Engineer: The target is small ribosomal subunit protein uS10 from Rhodopirellula baltica. Its site spans helix, strand and loop residues, and the binder is an antibody Fv.

Target sequence: MSTGPSEVIRIRMEAYDHAVLDQSARDIVDTVKATASIVHGPIPLPTRIERYTVLSSPFVNKKARQQYEIRTHKRLVDIVQASAKTIEALNKLSLPAGVDIKIKASAR

Starting design: VH: QVQLVQSGAEVKKPGASVKVSCKAFGYTFTSYYMHWVRQAPGQGLEWVGWIDPKNGGTKYAQKFQGRVTMTRDTSISTAYMELSRLRSDDTAVYYCARAYDDSRGYLFGVWGQGTMVTVSS VL: DIQMTQSPSSVSASVGDRVTIACRASQDILDYLNWYQQRPGKAPQLLIYAASNLASGVPSRFSGSGSGTDFTLTINSLQPEDFATYYCQQGFIISATFGGGTKLEIK

Predicted complex (target, then binder):
């Protein structure tokens, strides 16, 4: 099993909890380094913020409104010419709930 | 002789939980990841997740995050999968599958006989 | 998030025929593509791993090829026991995804 010489594996990671996200990103980077593959990142990407208003009282007025936001934190990790050992190690890595991961391999 | 033997069929109501067992024979239980794969009647295969029986670490498909829990008991070489808040579309045969070798995580080399879980009102 | 598309969904063939089944990944998965055979009422069995390697005990009439996004399973000289459903499966990173299956039926 082998990877092509021009291939980059891009891992895009998202979570509501930035501490969990950063630990997961560290685990991935450490795994790649421990298997002697080249890694770039983790790179923080812009946080997505979604805002909405919820009424806090049966008597509606401007002072009774509450605003909530949901923050989605993002990180990017690139692996250059990942070895089979790196891919196998990543496949055995346990990641916590709440971290959403997208992976793309491409020739770059 | 490497073999995986699963618990018997289950009938559950929506909202309940089910726990399926998978007992391993003929190999060192802690040396290979255990996967779970399901198949709805007349449909294809869907990966649910894995457990590393050595340390209890798990990974679940995003679709099942928050509803599935995988555990194991190394003293009896048995893996478990529990699925909660069951829905009718969870009706399926649930297979345990051992990794083909200890170097590839997503290669399903040995399969249990399957456990039918039926969710109906 | 990697989708696997199999074609055809079913095929009718006779003993002795050559059959080719296609599998396409929605993104490059290198050679992390496996094939499984499932006989009616039975659990799946591993047939081919890493696109082209035969699993232990699999007859040489089975072969696999491809890399990247396009893969094929070929069965030369079909035998009666080969009438089953075949699934491709990616195992690239972090998850596994199966194709929808190809049912091979006796003509």
């Amino acid at each position: 099993m082998s990877t092509g010489p021009s291939e980059v594996i891009r891992i895009r990671m998202e979570a509501y909890d930035h501490a969990v996200l950063d630990q997961s990103a560290r685990d991935i980077v450490d795994t790649v380094k421990a298997t002697a593959s080249i890694v770039h990142g983790p790179i923080p990407l812009p946080t997505r913020i979604e805002r909405y208003t919820v009424l806090s009282s049966p008597f509606v007025n401007k002072k009774a409104r509450q605003q909530y936001e949901i923050r989605t934190h993002k990180r990017l990790v690139d692996i250059v010419q990942a070895s089979a050992k790196t891919i196998e190690a990543l496949n055995k890595l346990s990641l916590p709930a709440g971290v959403d991961i997208k992976i793309k391999a491409s020739a770059r | 002789q490497v073999q995986l033997v699963q618990s018997g069929a289950e009938v559950k109501k929506p909202g309940a939980s089910v726990k399926v067992s998978c007992k391993a024979f003929g190999y060192t239980f802690t040396s290979y990841y255990m996967h779970w794969v399901r198949q709805a009647p007349g449909q294809g295969l869907e990966w649910v997740g894995w457990i590393d029986p050595k340390n209890g670490g798990t990974k679940y498909a995003q679709k099942f995050q928050g509803r599935v829990t995988m555990t194991r008991d190394t003293s009896i070489s048995t893996a478990y999968m529990e699925l909660s808040r069951l829905r009718s579309d969870d009706t399926a045969v649930y297979y345990c599958a051992r990794a083909y070798d200890d170097s590839r995580g997503y290669l399903f080399g040995v399969w249990g006989q399957g456990t039918m879980v039926t969710v109906s009102s | 998030d990697i989708q696997m598309t199999q074609s055809p969904s079913s095929v009718s063939a006779s003993v002795g025929d050559r059959v080719t089944i296609a599998c396409r990944a929605s993104q490059d998965i290198l050679d992390y593509l496996n094939w499984y055979q499932q006989r009616p009422g039975k659990a799946p069995q591993l047939l081919i791993y890493a696109a082209s390697n035969l699993a232990s005990g699999v007859p040489s009439r089975f072969s696999g090829s491809g890399s990247g996004t396009d893969f094929t399973l070929t069965i030369n000289s079909l035998q009666p026991e080969d009438f089953a459903t075949y699934y491709c499966q990616q195992g690239f990173i972090i998850s596994a995804t199966f194709g929808g299956g190809t049912k091979l039926e006796i003509k």

Analyst: All structures and binding outcomes here are computed, not measured. HC and LC mark the binder's heavy and light chains, each numbered sequentially rather than by an antibody scheme.

Engineer: The first trial is Y to W at HC position 33, in CDR-H1. The tyrosine rests against target K92 and hydrogen-bonds to its backbone. What happens?

Analyst: Predicted affinity falls, and no reliable pose emerges. The larger ring may fit poorly here. The starting design remains the current lead.

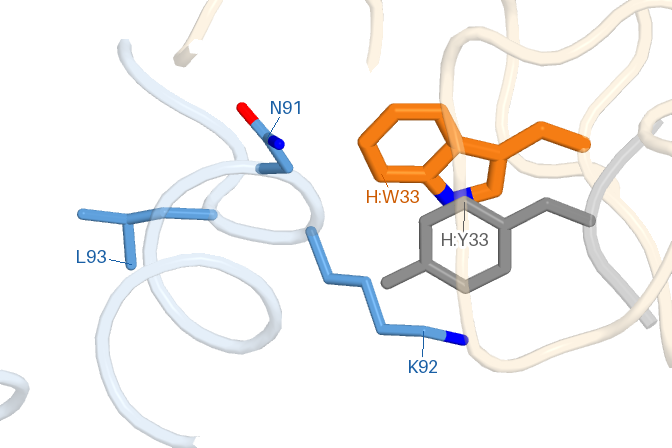
Y to W at HC position 33, with the old side chain gray, the new one orange, and target N91, K92 and L93 blue. Throughout, dashed lines are the polar contacts of just the one model drawn; a bond that most other predictions lack is treated as absent in the text.

Engineer: Next come G to N at HC position 57 and R to T at HC position 104. The glycine grazes target S94, and the arginine contacts target M1.

Analyst: Predicted affinity falls sharply. Without a dependable pose, contacts cannot explain the drop, and neither replacement can be singled out.

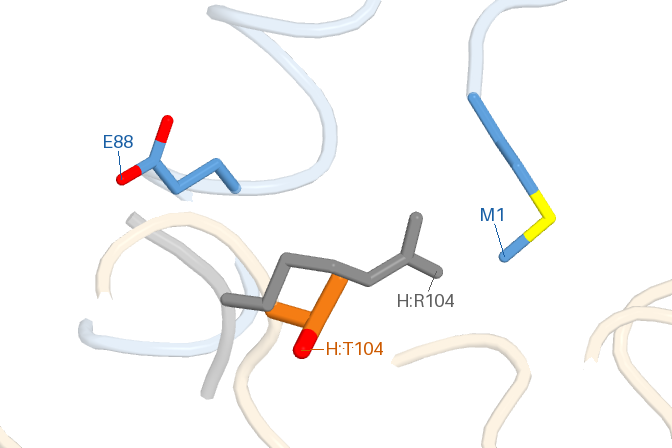
R to T at HC position 104, with target M1 and E88.

Engineer: What about I to S at LC position 94, in CDR-L3? The isoleucine touches target I101 and I103, and its backbone hydrogen-bonds to target N91.

Analyst: There is a large fall in predicted affinity, and the binder's placement becomes uncertain. Lost hydrophobic contact may contribute, at least in this starting design.

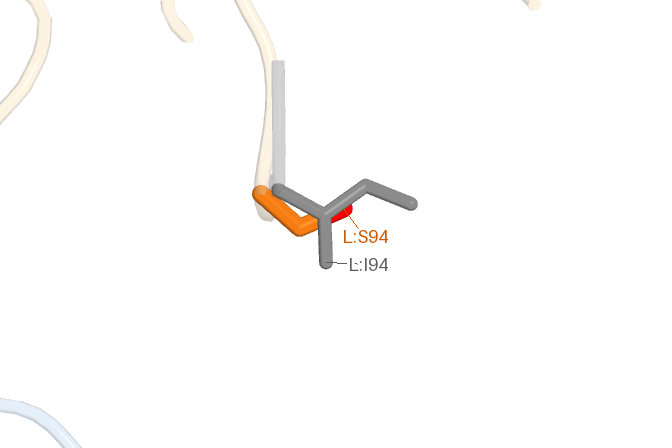
I to S at LC position 94, with the old binder overlaid on the new pose.

Engineer: Now R to T at HC position 104 comes with D to T at LC position 31. Both old residues touch target M1.

Analyst: Predicted affinity falls steeply, again without a trustworthy pose. Two poor trials share HC T104, which makes it suspect, but neither isolates it.

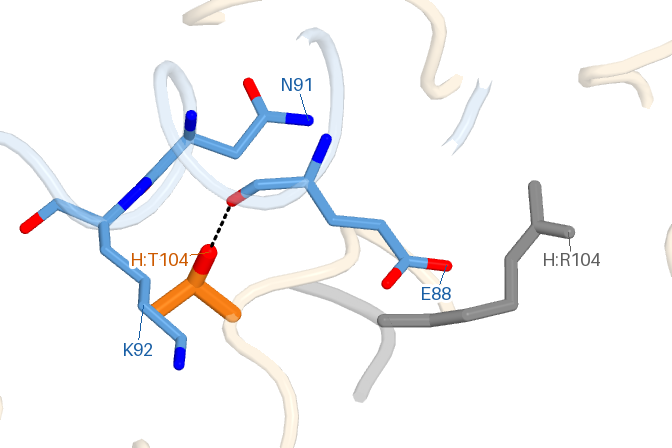
R to T at HC position 104, overlaid on the new pose with target E88, N91 and K92.

Engineer: Consider G to P at HC position 105, in CDR-H3, with I to Q at LC position 94. The glycine just brushes target N91, while the isoleucine lies against target I101 and I103.

Analyst: Predicted affinity rises, and both replacements enter the current lead. HC P105 rests on target N91. LC Q94 keeps the backbone bond to N91 and the I101 contact, adding hydrogen bonds to the backbones of target L90 and L93. Proline may steady its loop while glutamine's amide reaches exposed backbone, but their contributions cannot be separated.

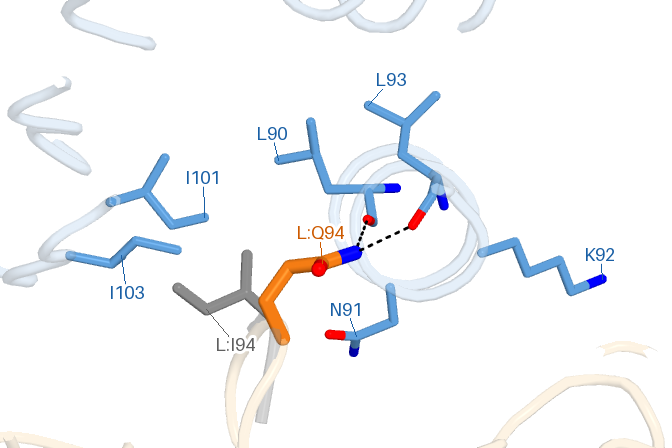
I to Q at LC position 94, with target L90, N91, L93, I101 and I103.

Engineer: Next are L to S at LC position 30 and I to Q at LC position 93. The leucine touches target S2 and T3, and the isoleucine sits among target I9, I87, L90 and I103.

Analyst: Predicted affinity falls a long way, leaving no convincing pose. A polar amide probably suits that hydrophobic cluster poorly, though the serine could also contribute.

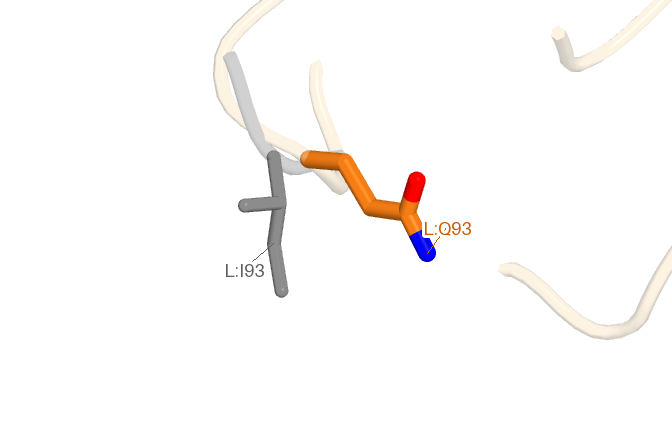
I to Q at LC position 93, with the old binder overlaid on the new pose.

Engineer: What does Y to E at HC position 33 do? It removes the ring that contacts target K92 and bonds to its backbone.

Analyst: Predicted affinity holds about steady, so the current lead stays. Glutamate hardly reaches K92 despite their opposite charges. The tyrosine's contacts seem dispensable here, suggesting that tryptophan's problem is bulk.

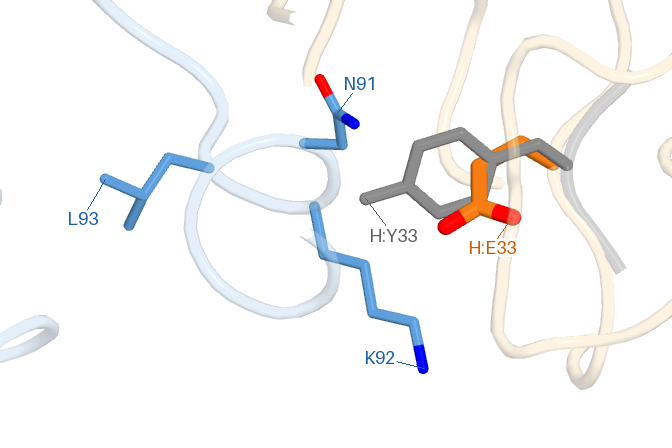
Y to E at HC position 33, with target N91, K92 and L93.

Engineer: Then Y to Q at HC position 106, with Q to A at LC position 94. The tyrosine leans on target N91, and the old glutamine bonds to the target backbone at L90 and L93.

Analyst: Predicted affinity barely changes, and neither is kept. HC Q106 hydrogen-bonds to target N91, while LC A94 retains only its backbone bond to that residue. Gains elsewhere, including a bond from HC Q62 to target D100, may offset the lost contacts.

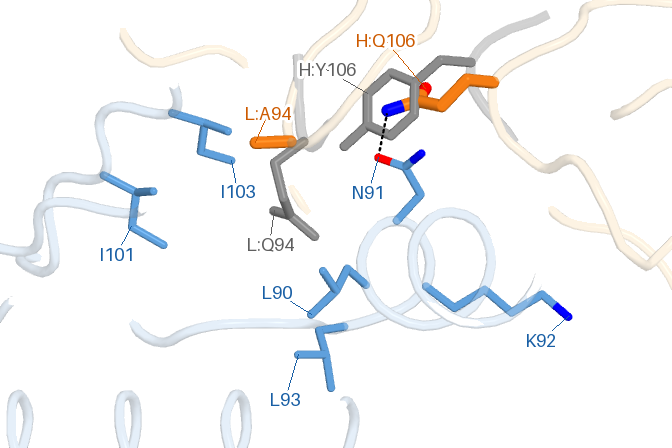
Q to A at LC position 94 and Y to Q at HC position 106, with target L90, N91 and L93.

Engineer: How about W to N at HC position 50 and Y to K at HC position 106? The tryptophan, in CDR-H2, covers target L93 and S94, and the tyrosine meets target N91.

Analyst: With this pair, predicted affinity falls. The pose shifts, and HC N50 has no stable contact, although HC K106 hydrogen-bonds to target N91. LC F92 also leaves target I9, so the shift may cost more than the new bonding supplies.

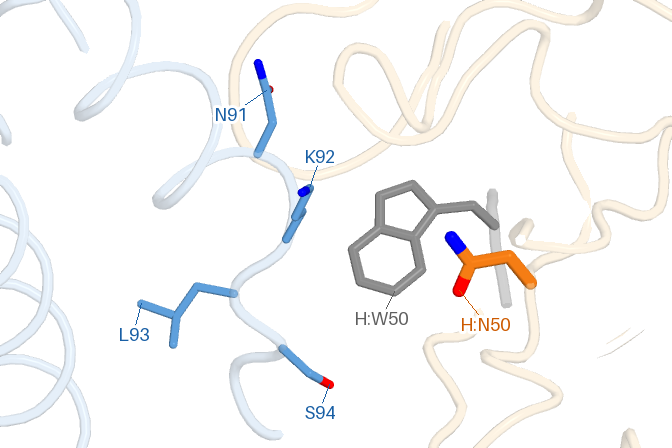
W to N at HC position 50, with target N91, K92, L93 and S94.

Engineer: Next, L to Q at LC position 30 and Q to Y at LC position 94. The leucine contacts target S2 and T3, and the old glutamine bonds to the backbones of target L90 and L93.

Analyst: Predicted affinity stays roughly level, and the current lead stands. LC Q30 touches target P5, and LC Y94 nestles against target L90, L95, I101 and I103. That hydrophobic gain may be balanced by losses, as HC W50 leaves target L93 and S94.

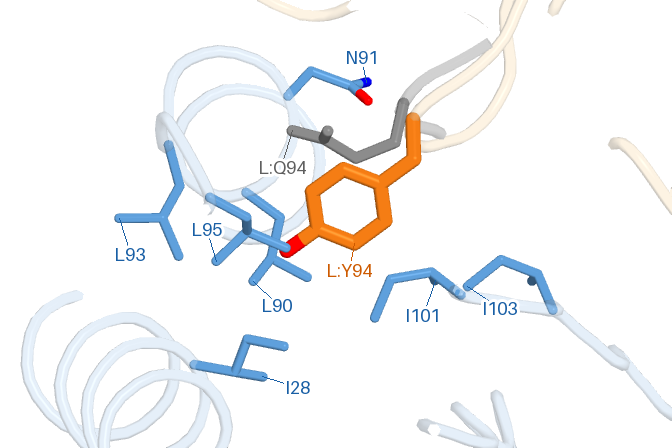
Q to Y at LC position 94, with target L90, L95, I101 and I103.

Engineer: And L to R at LC position 30 alone, replacing the CDR-L1 leucine beside target S2 and T3?

Analyst: Predicted affinity rises, and arginine joins the current lead. It forms a salt bridge with target E7, hydrogen-bonds to the backbone of target A82 and lies against target I87. This replacement earns the credit, probably because its long chain can touch a hydrophobic surface while delivering positive charge to an acid.

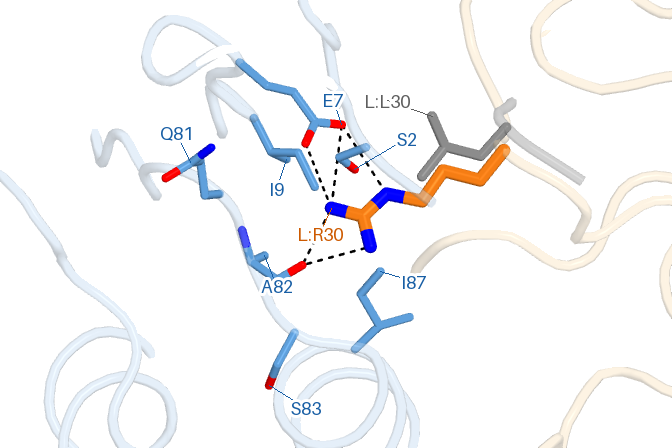
L to R at LC position 30, with target E7, A82 and I87.

Engineer: Now W to Q at HC position 50, with Y to M at LC position 32. The tryptophan touches target L93 and S94, and the tyrosine touches target I87.

Analyst: Predicted affinity is essentially unchanged, so neither carries forward. HC Q50 makes no lasting contact, LC M32 still meets I87, and HC S103 gains a hydrogen bond to target E88. Neither ring appears essential.

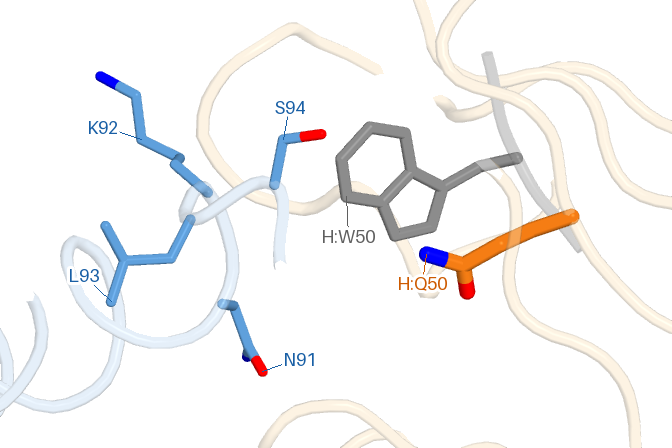
W to Q at HC position 50, with target N91, K92, L93 and S94.

Engineer: What follows from R to L at LC position 30 and D to N at LC position 31? The arginine engages target E7, A82 and I87, while the aspartate has no regular partner.

Analyst: Predicted affinity falls. LC L30 touches target T3 and E7, and LC N31 reaches target M1. Leucine offers neither the salt bridge nor the hydrogen bond, which likely explains the decline.

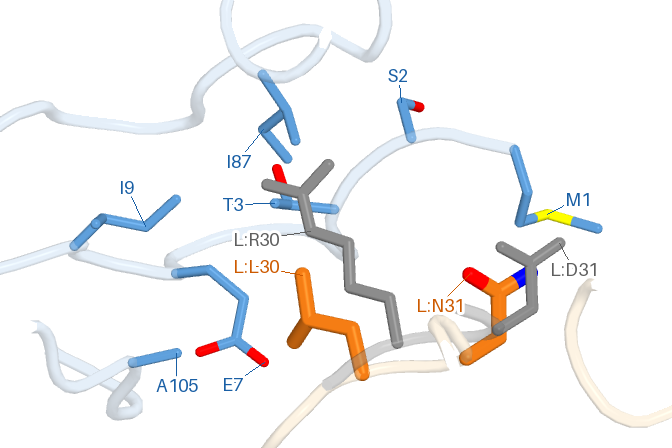
R to L at LC position 30 and D to N at LC position 31, with target M1, T3 and E7.

Engineer: Take R to I at LC position 30 with Q to T at LC position 94. The arginine pairs with target E7, and the glutamine bonds to the target backbone at L90 and L93.

Analyst: Here predicted affinity falls sharply. LC I30 merely touches E7, while LC T94 contacts target I103 and keeps the backbone bond to target N91. Losing both sets of side-chain polar interactions, with little in return, is the probable cause.

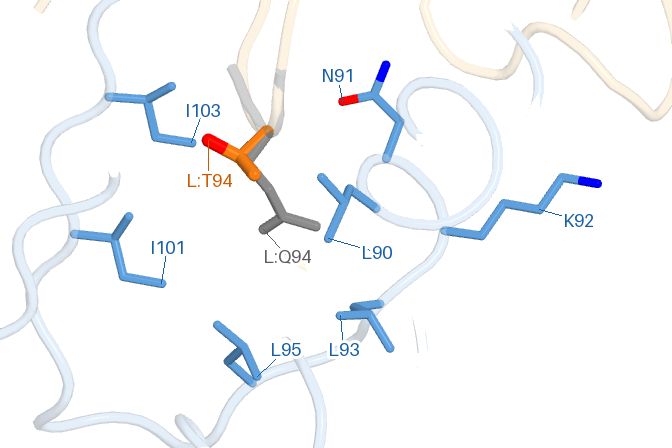
Q to T at LC position 94, with target L90, N91, L93 and I103.

Engineer: Next are D to K at HC position 102 and Y to L at LC position 32. The aspartate forms a salt bridge with target K92 but lies near the like-charged target E88. The tyrosine contacts target I87.

Analyst: Predicted affinity hardly moves, and the current lead is retained. HC K102 only skims K92, as LC L32 does I87. Relief of repulsion and new hydrogen bonds, including HC S103 to E88, may compensate.

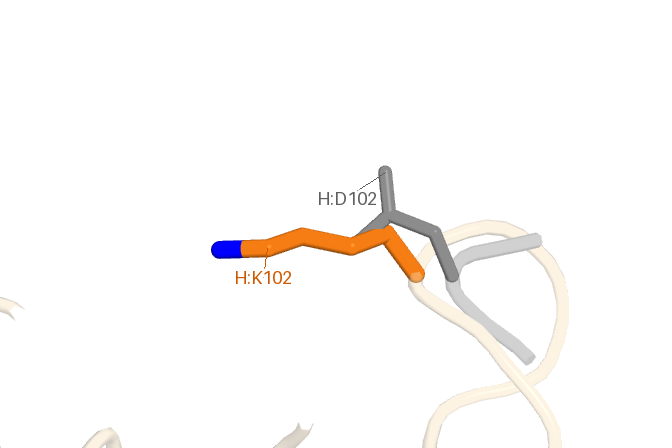
D to K at HC position 102, with the old binder overlaid on the new pose.

Engineer: What about Y to Q at HC position 106 and R to Y at LC position 30? The old tyrosine touches target N91, and the arginine meets target E7, A82 and I87.

Analyst: The result is a fall in predicted affinity. HC Q106 bonds to N91, while LC Y30 contacts target P5, I9 and I87 and bonds to the backbone of target S6. Since HC Q106 also appears in a neutral trial, the missing salt bridge is the likelier cause.

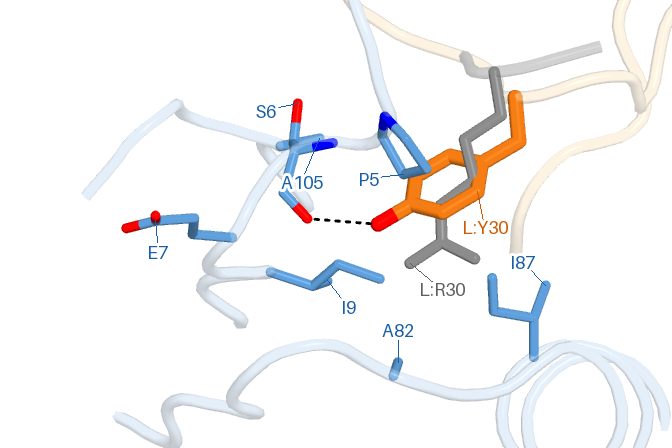
R to Y at LC position 30, with target P5, S6, E7, I9 and I87.

Engineer: Then W to T at HC position 50 and D to Q at HC position 102. The tryptophan lies on target L93 and S94, and the aspartate pairs with target K92 near E88.

Analyst: Predicted affinity remains about the same, and neither is adopted. HC T50 has no consistent contact, and HC Q102 scarcely touches K92. A new salt bridge from HC K59 to target D100 may help cover the losses.

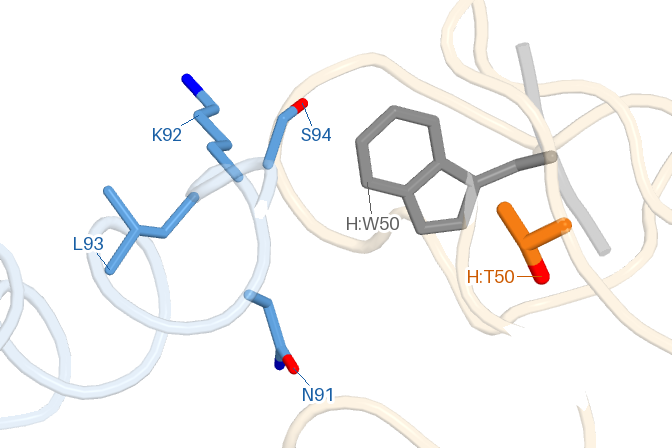
W to T at HC position 50, with target N91, K92, L93 and S94.

Engineer: Consider I to L at LC position 93 and Q to F at LC position 94. The isoleucine contacts target I9, I87 and I103. The glutamine touches target I101 and bonds to the backbones of target L90 and L93.

Analyst: Predicted affinity rises, making this the current lead. LC L93 keeps the isoleucine's contacts and adds target L90. LC F94 fits against target I11, L90, I101 and I103, preserving the backbone bond to target N91. Fuller hydrophobic coverage plausibly outweighs the lost hydrogen bonds, though the credit belongs to the pair.

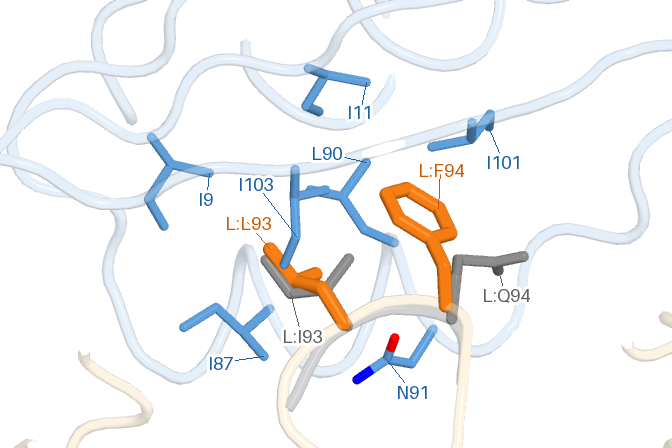
I to L at LC position 93 and Q to F at LC position 94, with target I9, I11, I87, L90, I101 and I103.

Engineer: Which design is best overall?

Analyst: That one, with predicted affinity far above the start and a confidently modelled interface. It carries HC P105 and LC R30, L93 and F94.

Final design: VH: QVQLVQSGAEVKKPGASVKVSCKAFGYTFTSYYMHWVRQAPGQGLEWVGWIDPKNGGTKYAQKFQGRVTMTRDTSISTAYMELSRLRSDDTAVYYCARAYDDSRPYLFGVWGQGTMVTVSS VL: DIQMTQSPSSVSASVGDRVTIACRASQDIRDYLNWYQQRPGKAPQLLIYAASNLASGVPSRFSGSGSGTDFTLTINSLQPEDFATYYCQQGFLFSATFGGGTKLEIK

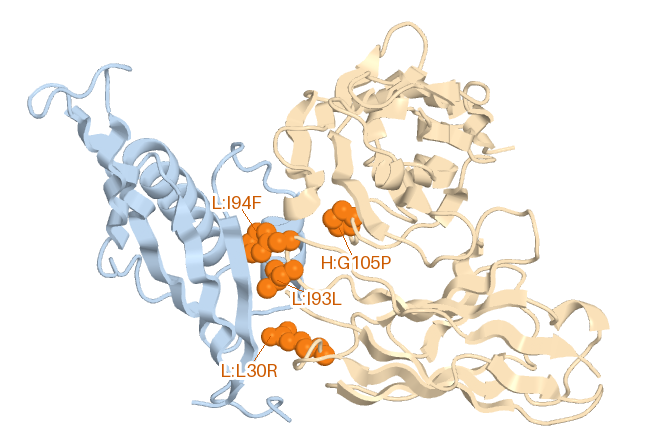
The final complex, with the target pale blue, the binder pale orange and side chains that differ from the start as orange spheres.

Engineer: What does this target want from a binder?

Analyst: The predictions favor hydrophobic side chains at LC positions 92 to 94, covering target I9, I11, I87, L90, I101 and I103. Leucine at 93 with phenylalanine at 94 does best, although 94 accepts glutamine, alanine or tyrosine in some combinations. They also favor arginine at LC position 30, reaching target E7. Target N91 is held by backbone bonds from LC F92 and F94, with HC P105 and Y106 alongside.

HC positions 50 and 102 and LC position 32 appear more tolerant. The predictions argue against giving up LC R30, tryptophan at HC position 33 and serine at LC position 94. On evidence from paired replacements only, they also discourage LC Q93, LC T94 and HC T104.